Target, a DUF3889 domain-containing protein from Bacillaceae: MKKWWISLFASLVIIYGWNLEKVSFSSYSAQAAKTPDFTAAAKKEAVKVYPLSQVIMAKQIFEQTKKDQSLKQYHLTLAEGQRTIQVIVVIHYKTGTKKVHSVQVHEMK
Starting binder, a 115-residue nanobody: QVQLQESGGGLVQPGGSLRLSCAASGSISIPDFMGWYRQPPGKQREWVATISKGGSAGYADSVKGRFAISRDNAKNTVYLQMNDLKPEDTAVYYCNAIAGRSLSWGQGTQVTVSS

Computed backbone of the complex, before any changes:
């Protein structure tokens, strides 16, 4: 009977330790570890909109991390012949993963 | 359709301050993002700052610690407080707003930093 009680306390400590590690890792990942890089996805989606263009510059400009859904914004410069096209690409993704929910491409006229 | 109007630009000496304002009209919804870009003479338009509806802000490295973006959702207005201005901050400053799938731009306001 007493040995079962000790086993239950050990299980609670393990579960509590898992939650602490998960919370700490989540906070640390948001600050110290890099959030996912979607530069390649931003380039791909921009070229879908401007299929005769070539990406000559891409820069992350803004990010927002939330509990369930996060976003990144990218400023891209595209070359199309002798002209350039500038776009903002907004990518929504599941926090803590590389799963993209949506991509919006906005031309900077 | 969101319409944007900037104000508050002008001529200022290095080390001075300016506050830009940008009012959004069109009365459909509160924009998801509002922000500022600038176009220096002879250069491409570059990002300065963005603020979300919830108040999360981000800044270009060149302006961190000197510029502060804020917004008043009740007025659909975004502000850019610019302190410790430098000659390299000389540009036309454009406000933008993203609401749903729509991106809107203001006409721009000139900021000139010269001794």
């Amino acid at each position: 009977m007493k040995k079962w009680w000790i086993s239950l306390f050990a299980s609670l400590v393990i579960i509590y330790g898992w939650n602490l590690e998960k919370v700490s890792f989540s906070s640390y990942s948001a600050q110290a570890a890099k959030t996912p890089d979607f530069t390649a996805a931003a380039k791909k989606e921009a070229v879908k909109v401007y299929p005769l263009s070539q990406v000559i510059m891409a820069k992350q400009i803004f990010e927002q991390t939330k509990k369930d859904q996060s976003l990144k914004q990218y400023h891209l410069t595209l070359a199309e012949g002798q002209r350039t096209i500038q776009v903002i690409v907004v990518i929504h993704y599941k926090t803590g993963t590389k799963k993209v929910h949506s991509v919006q491409v906005h031309e900077m006229k | 359709q969101v319409q944007l109007q900037e104000s508050g630009g002008g001529l200022v000496q290095p080390g001075g301050s300016l506050r830009l304002s940008c009012a959004a009209s069109g009365s459909i919804s509160i924009p998801d993002f509002m922000g500022w870009y600038r176009q220096p003479p002879g250069k491409q338009r570059e990002w300065v700052a963005t603020i979300s509806k919830g108040g999360s802000a981000g800044y270009a490295d060149s302006v961190k610690g000197r510029f502060a973006i804020s917004r008043d959702n009740a007025k659909n207005t975004v502000y850019l407080q610019m302190n410790d201005l430098k000659p390299e901050d000389t540009a036309v400053y454009y406000c933008n707003a993203i609401a749903g799938r729509s991106l809107s731009w203001g006409q721009g306001t000139q900021v000139t930093v010269s001794s």

Numbering runs straight along each chain as shown, so don't expect Kabat or IMGT positions. Every structure here was modelled and every binding effect was predicted from those models; nothing was measured.

The site on the target was mostly strand surface. Ile61, Phe62, Leu71, Ile88 and Val90 made it greasy, Gln64, Gln73, Gln86, Gln104 and His106 added polar spots, and Met108 and Lys109 sat in a loop at the edge. In the starting model, the binder's Phe33 (CDR1) packed on the target's Phe62 and Leu71, and Thr50 (CDR2) also packed on Phe62. Leu103 (CDR3) covered Ile88 and His106. The framework helped a lot: Tyr37, Gln44, Arg45, Trp47 and Trp105 all made contact. Each mutant below was built on the reference, meaning the best design up to that point.

The first mutant was S52Q. Ser52 sits in CDR2, where its small side chain hydrogen bonded to the target's Gln64. Versus the reference, S52Q was predicted to bind far worse, so Ser52 stayed. The model gave no trustworthy placement for Gln52, so its contacts can't be read. Glutamine is still polar but much longer than serine, and that extra length may have been hard to fit here.

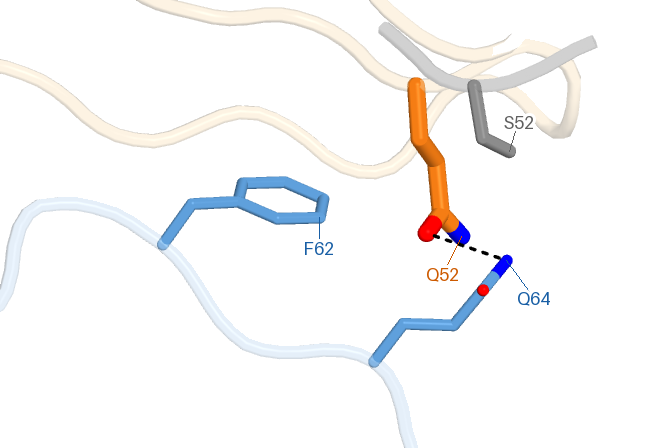
Close-up of S52Q near the target's Phe62 and Gln64, with the old side chain in gray, the new one in orange and the target's residues in blue. The close-ups each come from a single predicted structure, whose polar contacts are dashed; the text counts only contacts that most of the models share.

Next came A57G + S102L. Ala57, late in CDR2, only grazed Phe62, and Ser102 in CDR3 only grazed His106. So here's the deal with the A57G + S102L mutant: it was predicted to bind the target worse, and the reference didn't change. Gly57 kept the same faint touch, Leu102 found no lasting partner, and the neighboring Leu103 lost its packing on Ile88. A bulkier residue at 102 may have disturbed Leu103, but the pair can't be split.

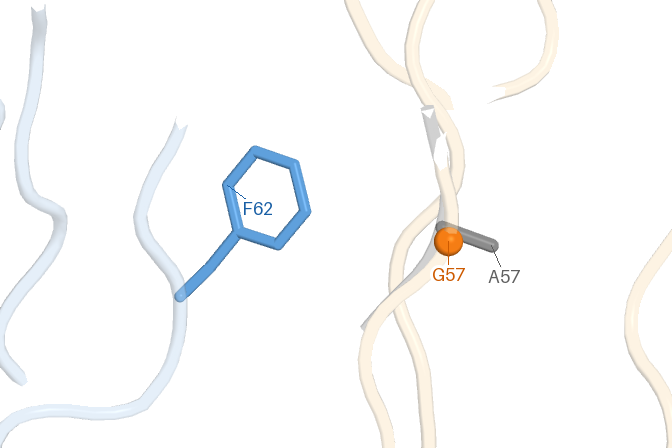
Close-up of A57G beside the target's Phe62.

Then S56Y, again in CDR2. Ser56 made only marginal contact with Phe62 and Gln64. Comment attached to S56Y: seems to help binding, as a prediction, and it became part of the reference. Tyr56 packed on both of those residues, and the binder's Trp47 now reached Phe62 too. The likely reason is simple: a large aromatic ring covers far more of a greasy surface than serine can.

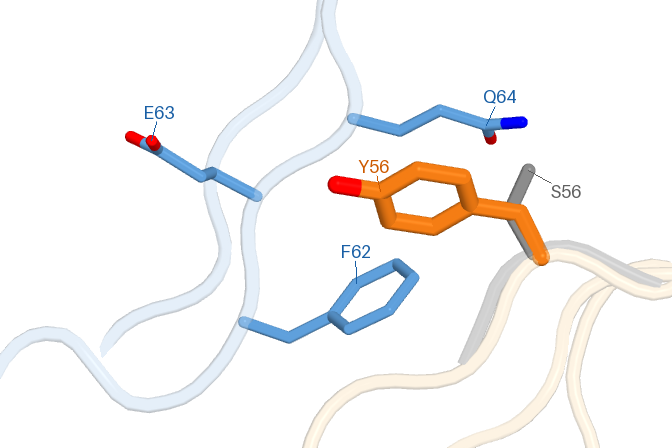
Close-up of S56Y near the target's Phe62, Glu63 and Gln64, with the old binder laid onto the new pose.

The fourth mutant was F33Y + T50S + L103F. Phe33 packed on Phe62 and Leu71, Thr50 on Phe62, and Leu103 on Ile88, His106 and Met108. With F33Y + T50S + L103F introduced into the binder, binding to the target was predicted to weaken, so all three were dropped. Tyr33 and Ser50 kept their partners, while Phe103 lost Met108. Tyr37 gained Ile61, and Gln44 gained a hydrogen bond to Gln86, so the contacts don't really explain the drop. One guess is that Tyr33's added hydroxyl was unwelcome against such greasy neighbors.

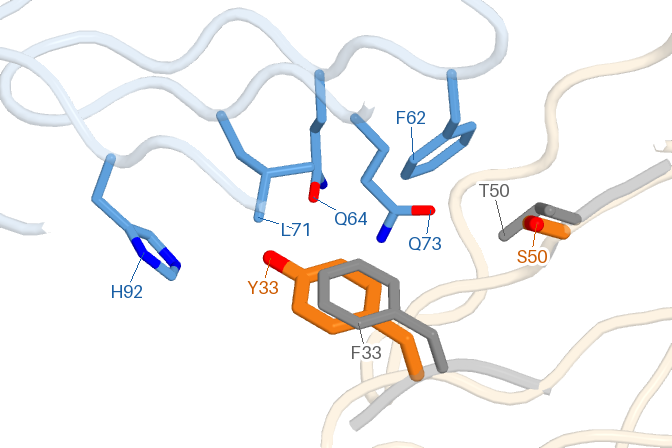
Close-up of F33Y and T50S near the target's Phe62, Gln64, Leu71, Gln73 and His92.

S52M + I98Y changed one residue in CDR2 and one in CDR3. Ser52 was now only brushing Gln64, and Ile98 lay loosely near Gln73, Val90 and His106. S52M + I98Y in the binder was expected to raise affinity for the target, and both changes were carried forward. Met52 packed on Phe62 and Gln64, while Tyr98 hydrogen bonded to Gln104 and packed on His106. Phe33 moved off Phe62 and onto Gln73 and Val90, Tyr37 picked up Ile61, and Leu103 let go of Met108. A long, greasy methionine plausibly suits Phe62 better than serine does, though the two changes weren't tested apart.

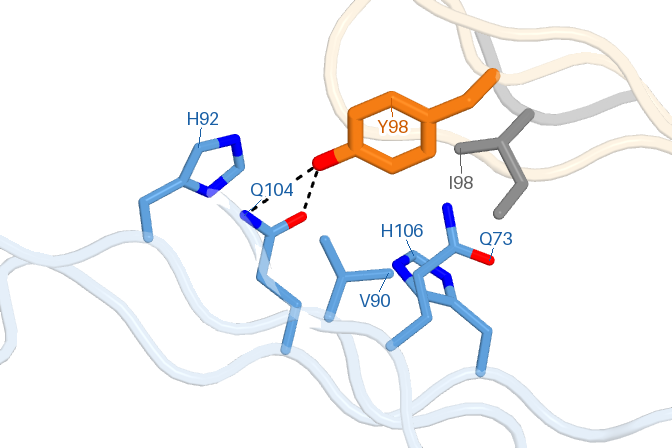
Close-up of I98Y near the target's Gln73, Val90, His92, Gln104 and His106.

G58F + Y98L came next. Gly58, in CDR2, barely met Phe62, while Tyr98 had the Gln104 hydrogen bond and the His106 packing. Versus the reference, G58F + Y98L was predicted to bind far worse, and neither was kept. Phe58 did pack on Phe62, Glu63 and Gln64, but Leu98 only skimmed Gln104 and His106. Trp105 gained Ile88, whereas Phe33 lost Gln73, Tyr37 lost Ile61 and Gln44 lost a hydrogen bond to Thr77. Perhaps the bulk of Phe58 shifted the binder and cost it those contacts.

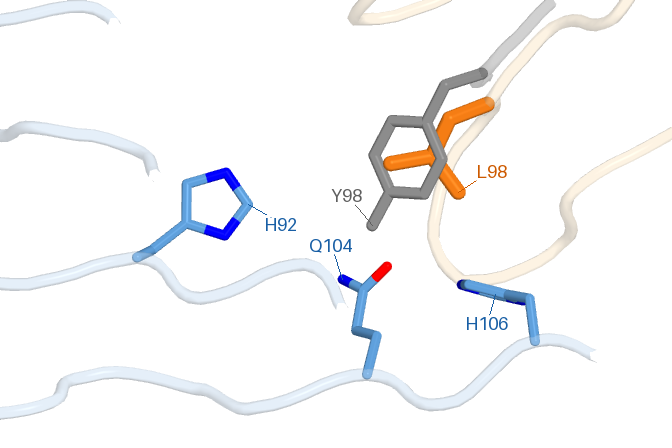
Close-up of Y98L near the target's His92, Gln104 and His106.

Y56M + Y98I replaced two tyrosines. Tyr56 packed on Phe62 and Gln64, and its side chain hydrogen bonded to the backbone of Glu63; Tyr98 held Gln104 and His106. So here's the deal with the Y56M + Y98I mutant: it was predicted to bind the target far worse, and both tyrosines stayed. The modelled pose was too uncertain to show what replaced those contacts. Losing the ring and hydroxyl at 56 may have mattered, but this pair alone can't show it.

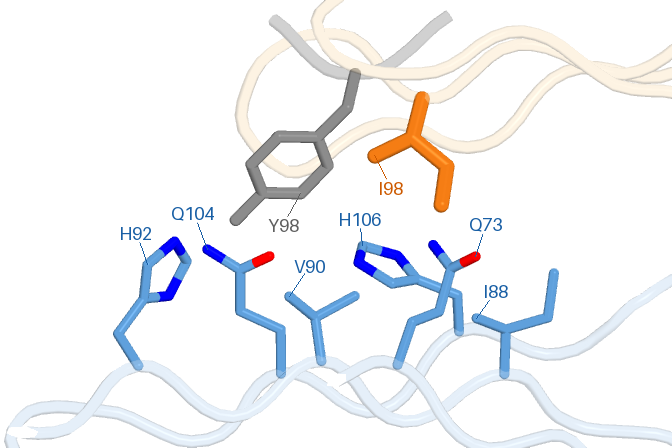
Close-up of Y98I near the target's Gln73, Ile88, Val90, His92, Gln104 and His106.

L103S was a single change in CDR3, at the leucine packed on Ile88 and His106. Comment attached to L103S: seems to hurt binding, and by a large predicted margin, so Leu103 stayed. Ser103 only skimmed His106 and no longer covered Ile88. A small polar side chain probably couldn't make up for that lost greasy contact in this background.

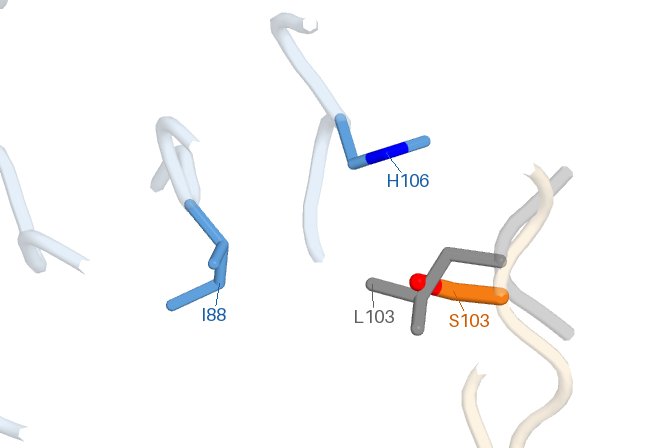
Close-up of L103S near the target's Ile88 and His106.

M52S + Y56T + Y98F touched three positions already described: Met52 on Phe62 and Gln64, Tyr56 on the same two plus the Glu63 backbone, and Tyr98 on Gln104 and His106. With M52S + Y56T + Y98F introduced, binding to the target was predicted to stay about the same, so the reference stood. Ser52 and Thr56 both hydrogen bonded to Gln64, Thr56 also packed on it, and Phe98 packed on Ile88, Val90 and His106. Phe33 regained Phe62 but lost Gln73 and Val90. Arg45 made a hydrogen bond to Gln86 through its own backbone, Trp105 gained Ile88, and Tyr37 lost Ile61. It looks like a trade, with new polar and greasy contacts offsetting the lost ones.

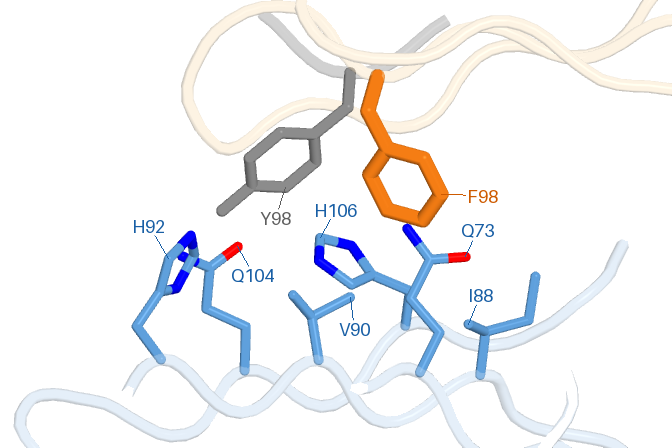
Close-up of Y98F near the target's Gln73, Ile88, Val90, His92, Gln104 and His106.

T50M + R101P + L103Q hit Thr50 on Phe62, Arg101 (CDR3) on Gln104, and Leu103 on Ile88 and His106. T50M + R101P + L103Q in the binder was expected to lower affinity for the target sharply, and nothing was kept. No reliable pose came out, so the new contacts are unknown. Proline restricts the backbone, which could have upset the CDR3 loop, but any of the three might be to blame.

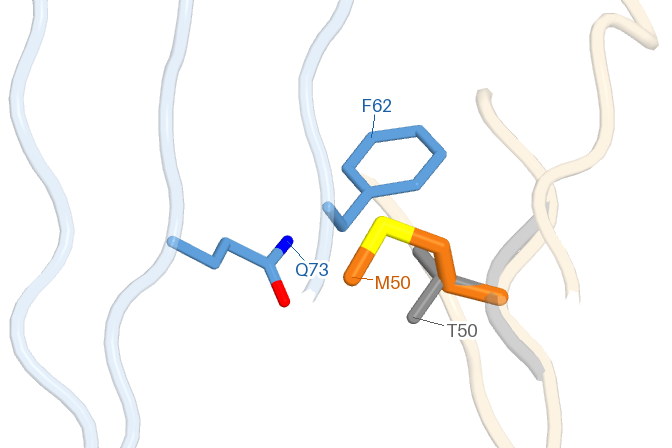
Close-up of T50M near the target's Phe62 and Gln73, with the mutant laid onto the earlier design's pose.

S29F + M52S + Y56S combined a CDR1 residue with no steady target contact, Ser29, with the two CDR2 residues that covered Phe62 and Gln64. Versus the reference, S29F + M52S + Y56S was predicted to bind far worse, and it was set aside. Phe29 still touched nothing steadily. Ser52 packed on Phe62 and Gln64 and hydrogen bonded to Gln64, but Ser56 hardly reached Phe62. Arg45 gained a hydrogen bond to Gln86 through its own backbone, and Trp105 gained Ile88. Against that, Tyr37 lost Ile61, Gln44 lost its Thr77 hydrogen bond, and Arg45 lost one to the backbone of Lys109. Serine at 56 was probably too small to replace tyrosine's coverage.

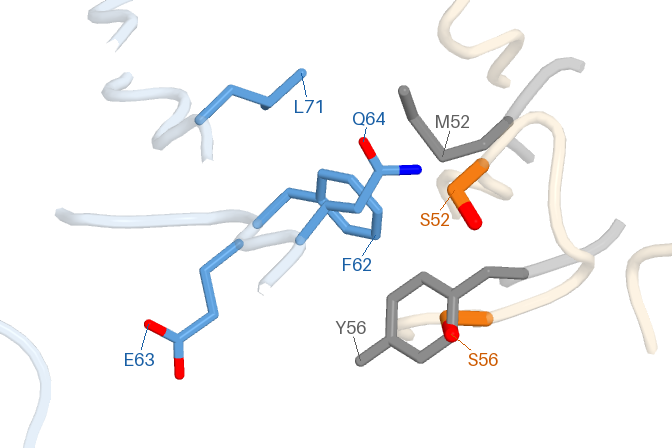
Close-up of M52S and Y56S near the target's Phe62, Glu63, Gln64 and Leu71.

M52Y + L103I changed Met52, on Phe62 and Gln64, and Leu103, on Ile88 and His106. So here's the deal with the M52Y + L103I mutant: it was predicted to bind the target far worse, so Met52 and Leu103 remained. The model couldn't place it dependably. Tyrosine is bulkier and stiffer than methionine, which may not have suited the spot, but isoleucine could equally be at fault.

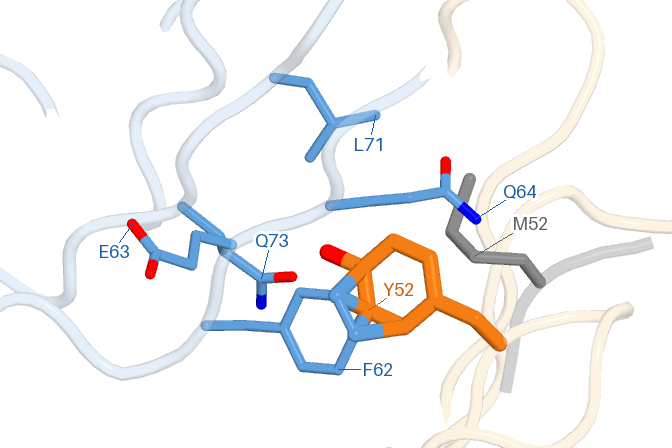
Close-up of M52Y near the target's Phe62, Glu63, Gln64, Leu71 and Gln73.

F33Y + G58S + Y98L involved Phe33, now packed on Leu71, Gln73 and Val90; Gly58, just touching Phe62; and Tyr98, on Gln104 and His106. Comment attached to F33Y + G58S + Y98L: seems to hurt binding, with a large predicted loss, and the reference held. There was no dependable pose to compare. Leucine can't replace tyrosine's side-chain hydrogen bond, which may be part of it.

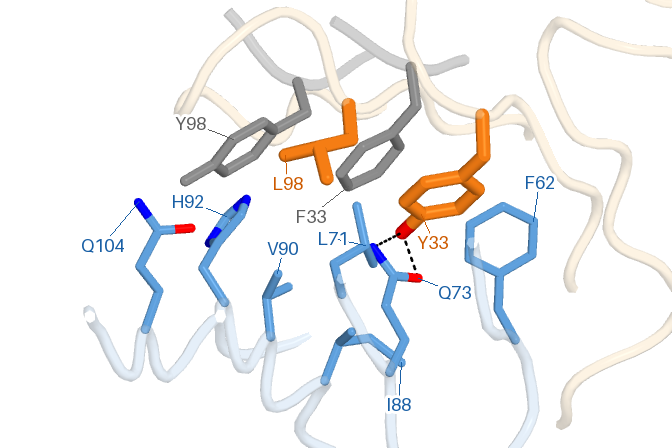
Close-up of F33Y and Y98L near the target's Phe62, Leu71, Gln73, Ile88, Val90, His92 and Gln104.

F33Y + Y56G + Y98F again changed Phe33 and Tyr98, plus Tyr56 with its packing on Phe62 and Gln64 and its bond to the Glu63 backbone. With F33Y + Y56G + Y98F introduced into the binder, binding to the target was predicted to weaken greatly, and none of it was kept. The pose was unreliable here too. Glycine has no side chain to cover Phe62 or Gln64, so Y56G is a reasonable suspect, though not an isolated one.

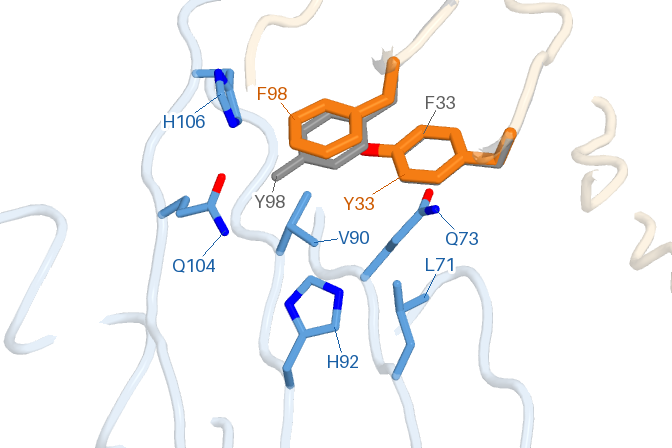
Close-up of F33Y and Y98F near the target's Leu71, Gln73, Val90, His92, Gln104 and His106, with the mutant laid onto the earlier design's pose.

S102R + L103T changed neighbors in CDR3: Ser102, at the fringe of His106, and Leu103, packed on Ile88 and His106. S102R + L103T in the binder was expected to lower affinity for the target by a lot, so the reference was unchanged. Its contacts couldn't be read with any confidence. Threonine is smaller and more polar than leucine, so it may have covered Ile88 poorly, while arginine added bulk and charge next door.

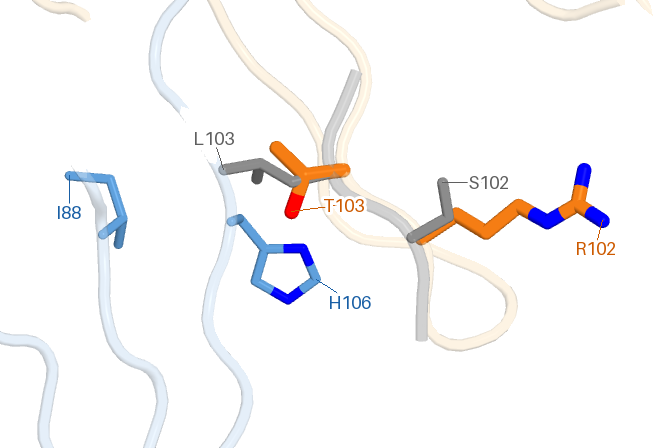
Close-up of S102R and L103T near the target's Ile88 and His106, with the mutant laid onto the earlier design's pose.

L103P tested that leucine on its own, with the same Ile88 and His106 packing at stake. Versus the reference, L103P was predicted to bind far worse, and Leu103 stayed. The model offered no firm pose. Here the loss does belong to one change, and proline's rigid backbone probably didn't suit the loop.

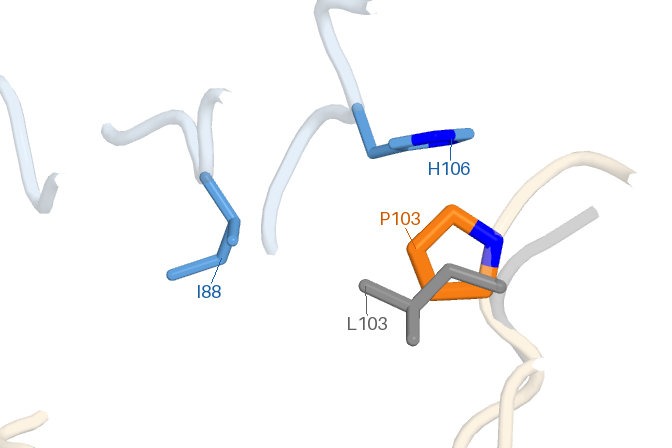
Close-up of L103P near the target's Ile88 and His106, with the mutant laid onto the earlier design's pose.

K53S + Y98I + L103S combined Lys53, a CDR2 residue with no steady target contact, with Tyr98 on Gln104 and His106 and Leu103 on Ile88 and His106. So here's the deal with the K53S + Y98I + L103S mutant: it was predicted to bind the target better, and all three joined the reference. Ser53 still touched nothing steadily. Ile98 packed on His106, and Ser103 both packed on His106 and hydrogen bonded to it. Phe33 swapped Gln73 for Phe62, Met52 added Leu71, and Trp105 took up Ile88. That last contact may explain why Ser103 was tolerated here: something else now covered Ile88.

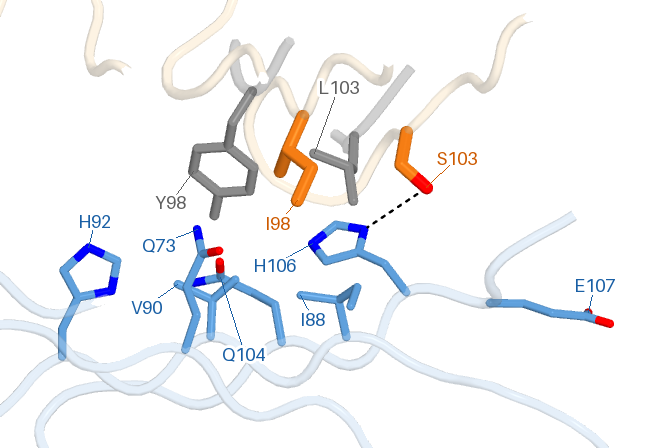
Close-up of Y98I and L103S near the target's Gln73, Ile88, Val90, His92, Gln104, His106 and Glu107.

Y56F + G100K + S102R changed Tyr56, still on Phe62, Gln64 and the Glu63 backbone, plus two CDR3 residues with marginal contacts: Gly100 near Gln104 and His106, and Ser102 near His106. Comment attached to Y56F + G100K + S102R: seems to hurt binding, with a large predicted drop, so none was adopted. Phe56 kept only Phe62, Lys100 was no better engaged than glycine, and Arg102 had no steady partner. Ile98 gained Ile88, but Ser103 lost its His106 hydrogen bond. Phenylalanine lacks the hydroxyl needed for the Glu63 bond, which may be one cause among three.

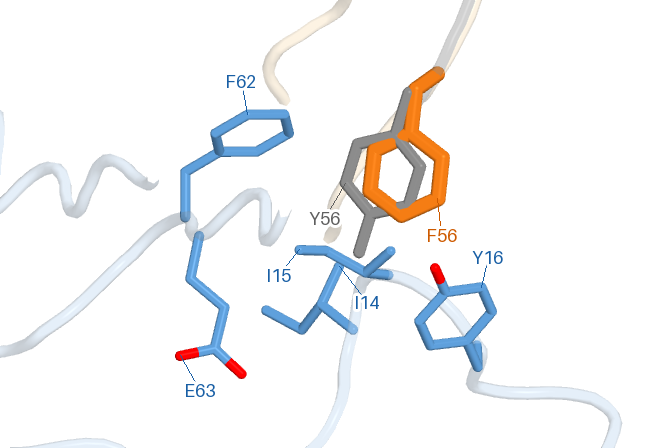
Close-up of Y56F near the target's Ile14, Ile15, Tyr16, Phe62 and Glu63, with the old binder laid onto the new pose.

The last mutant, Y56L, changed only Tyr56, with the same three partners. With Y56L introduced into the binder, binding to the target was predicted to weaken greatly, and Tyr56 stayed. No trustworthy pose was found. Leucine is greasy but has neither the aromatic ring nor the hydroxyl, and this time the loss belongs to position 56 alone.

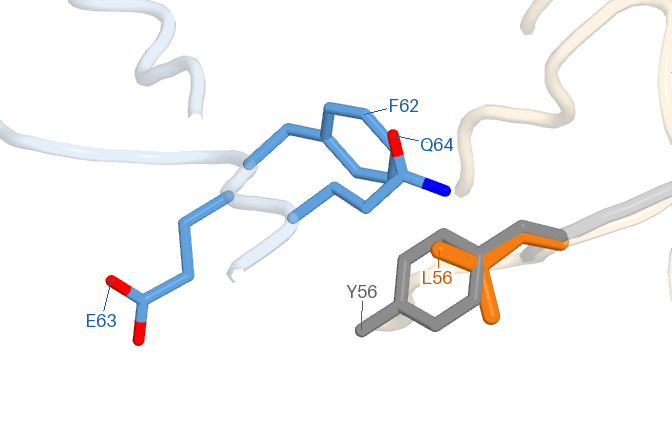
Close-up of Y56L near the target's Phe62, Glu63 and Gln64, with the mutant laid onto the earlier design's pose.

That left the K53S + Y98I + L103S mutant as the best overall, predicted to bind far better than the start. It differs from the start by S52M, K53S, S56Y and L103S; position 98 is back to its original isoleucine.

Final binder: QVQLQESGGGLVQPGGSLRLSCAASGSISIPDFMGWYRQPPGKQREWVATIMSGGYAGYADSVKGRFAISRDNAKNTVYLQMNDLKPEDTAVYYCNAIAGRSSSWGQGTQVTVSS

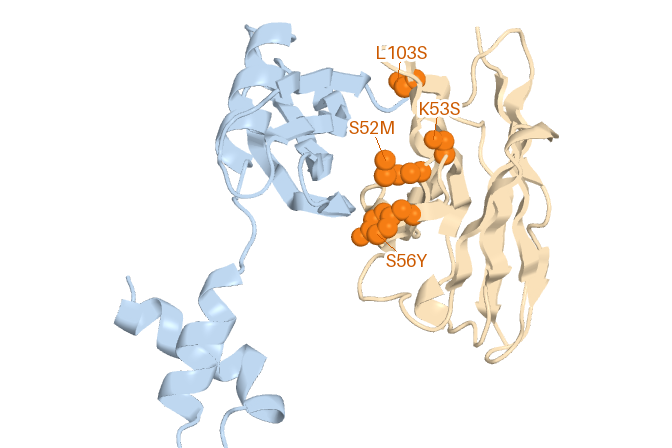
The whole final complex, with the target in pale blue, the binder in pale orange and the side chains that differ from the start as orange spheres.

So what does this target want? The predictions favor a greasy, partly aromatic surface over Phe62 and its neighbors, with a few well-placed polar groups. Position 56 is the clearest lesson: use tyrosine, since serine to tyrosine helped alone and leucine hurt badly alone. Threonine held level only alongside other changes. At 52, methionine fits the best design and serine can be tolerated, but avoid glutamine. Keep phenylalanine at 33 and threonine at 50; their replacements appeared only in losing combinations, so that advice is softer.

In CDR3, position 98 accepted isoleucine, tyrosine or phenylalanine in some backgrounds, while leucine appeared only in losing ones. Position 103 depends on context: serine failed alone but worked with K53S + Y98I, and proline is best avoided. Arginine at 102 never helped, though it was never tested alone. Finally, leave Tyr37, Gln44, Arg45, Trp47 and Trp105 in place. They were never varied, but they carry much of the modelled contact with Ile61, Gln86, Ile88 and Met108.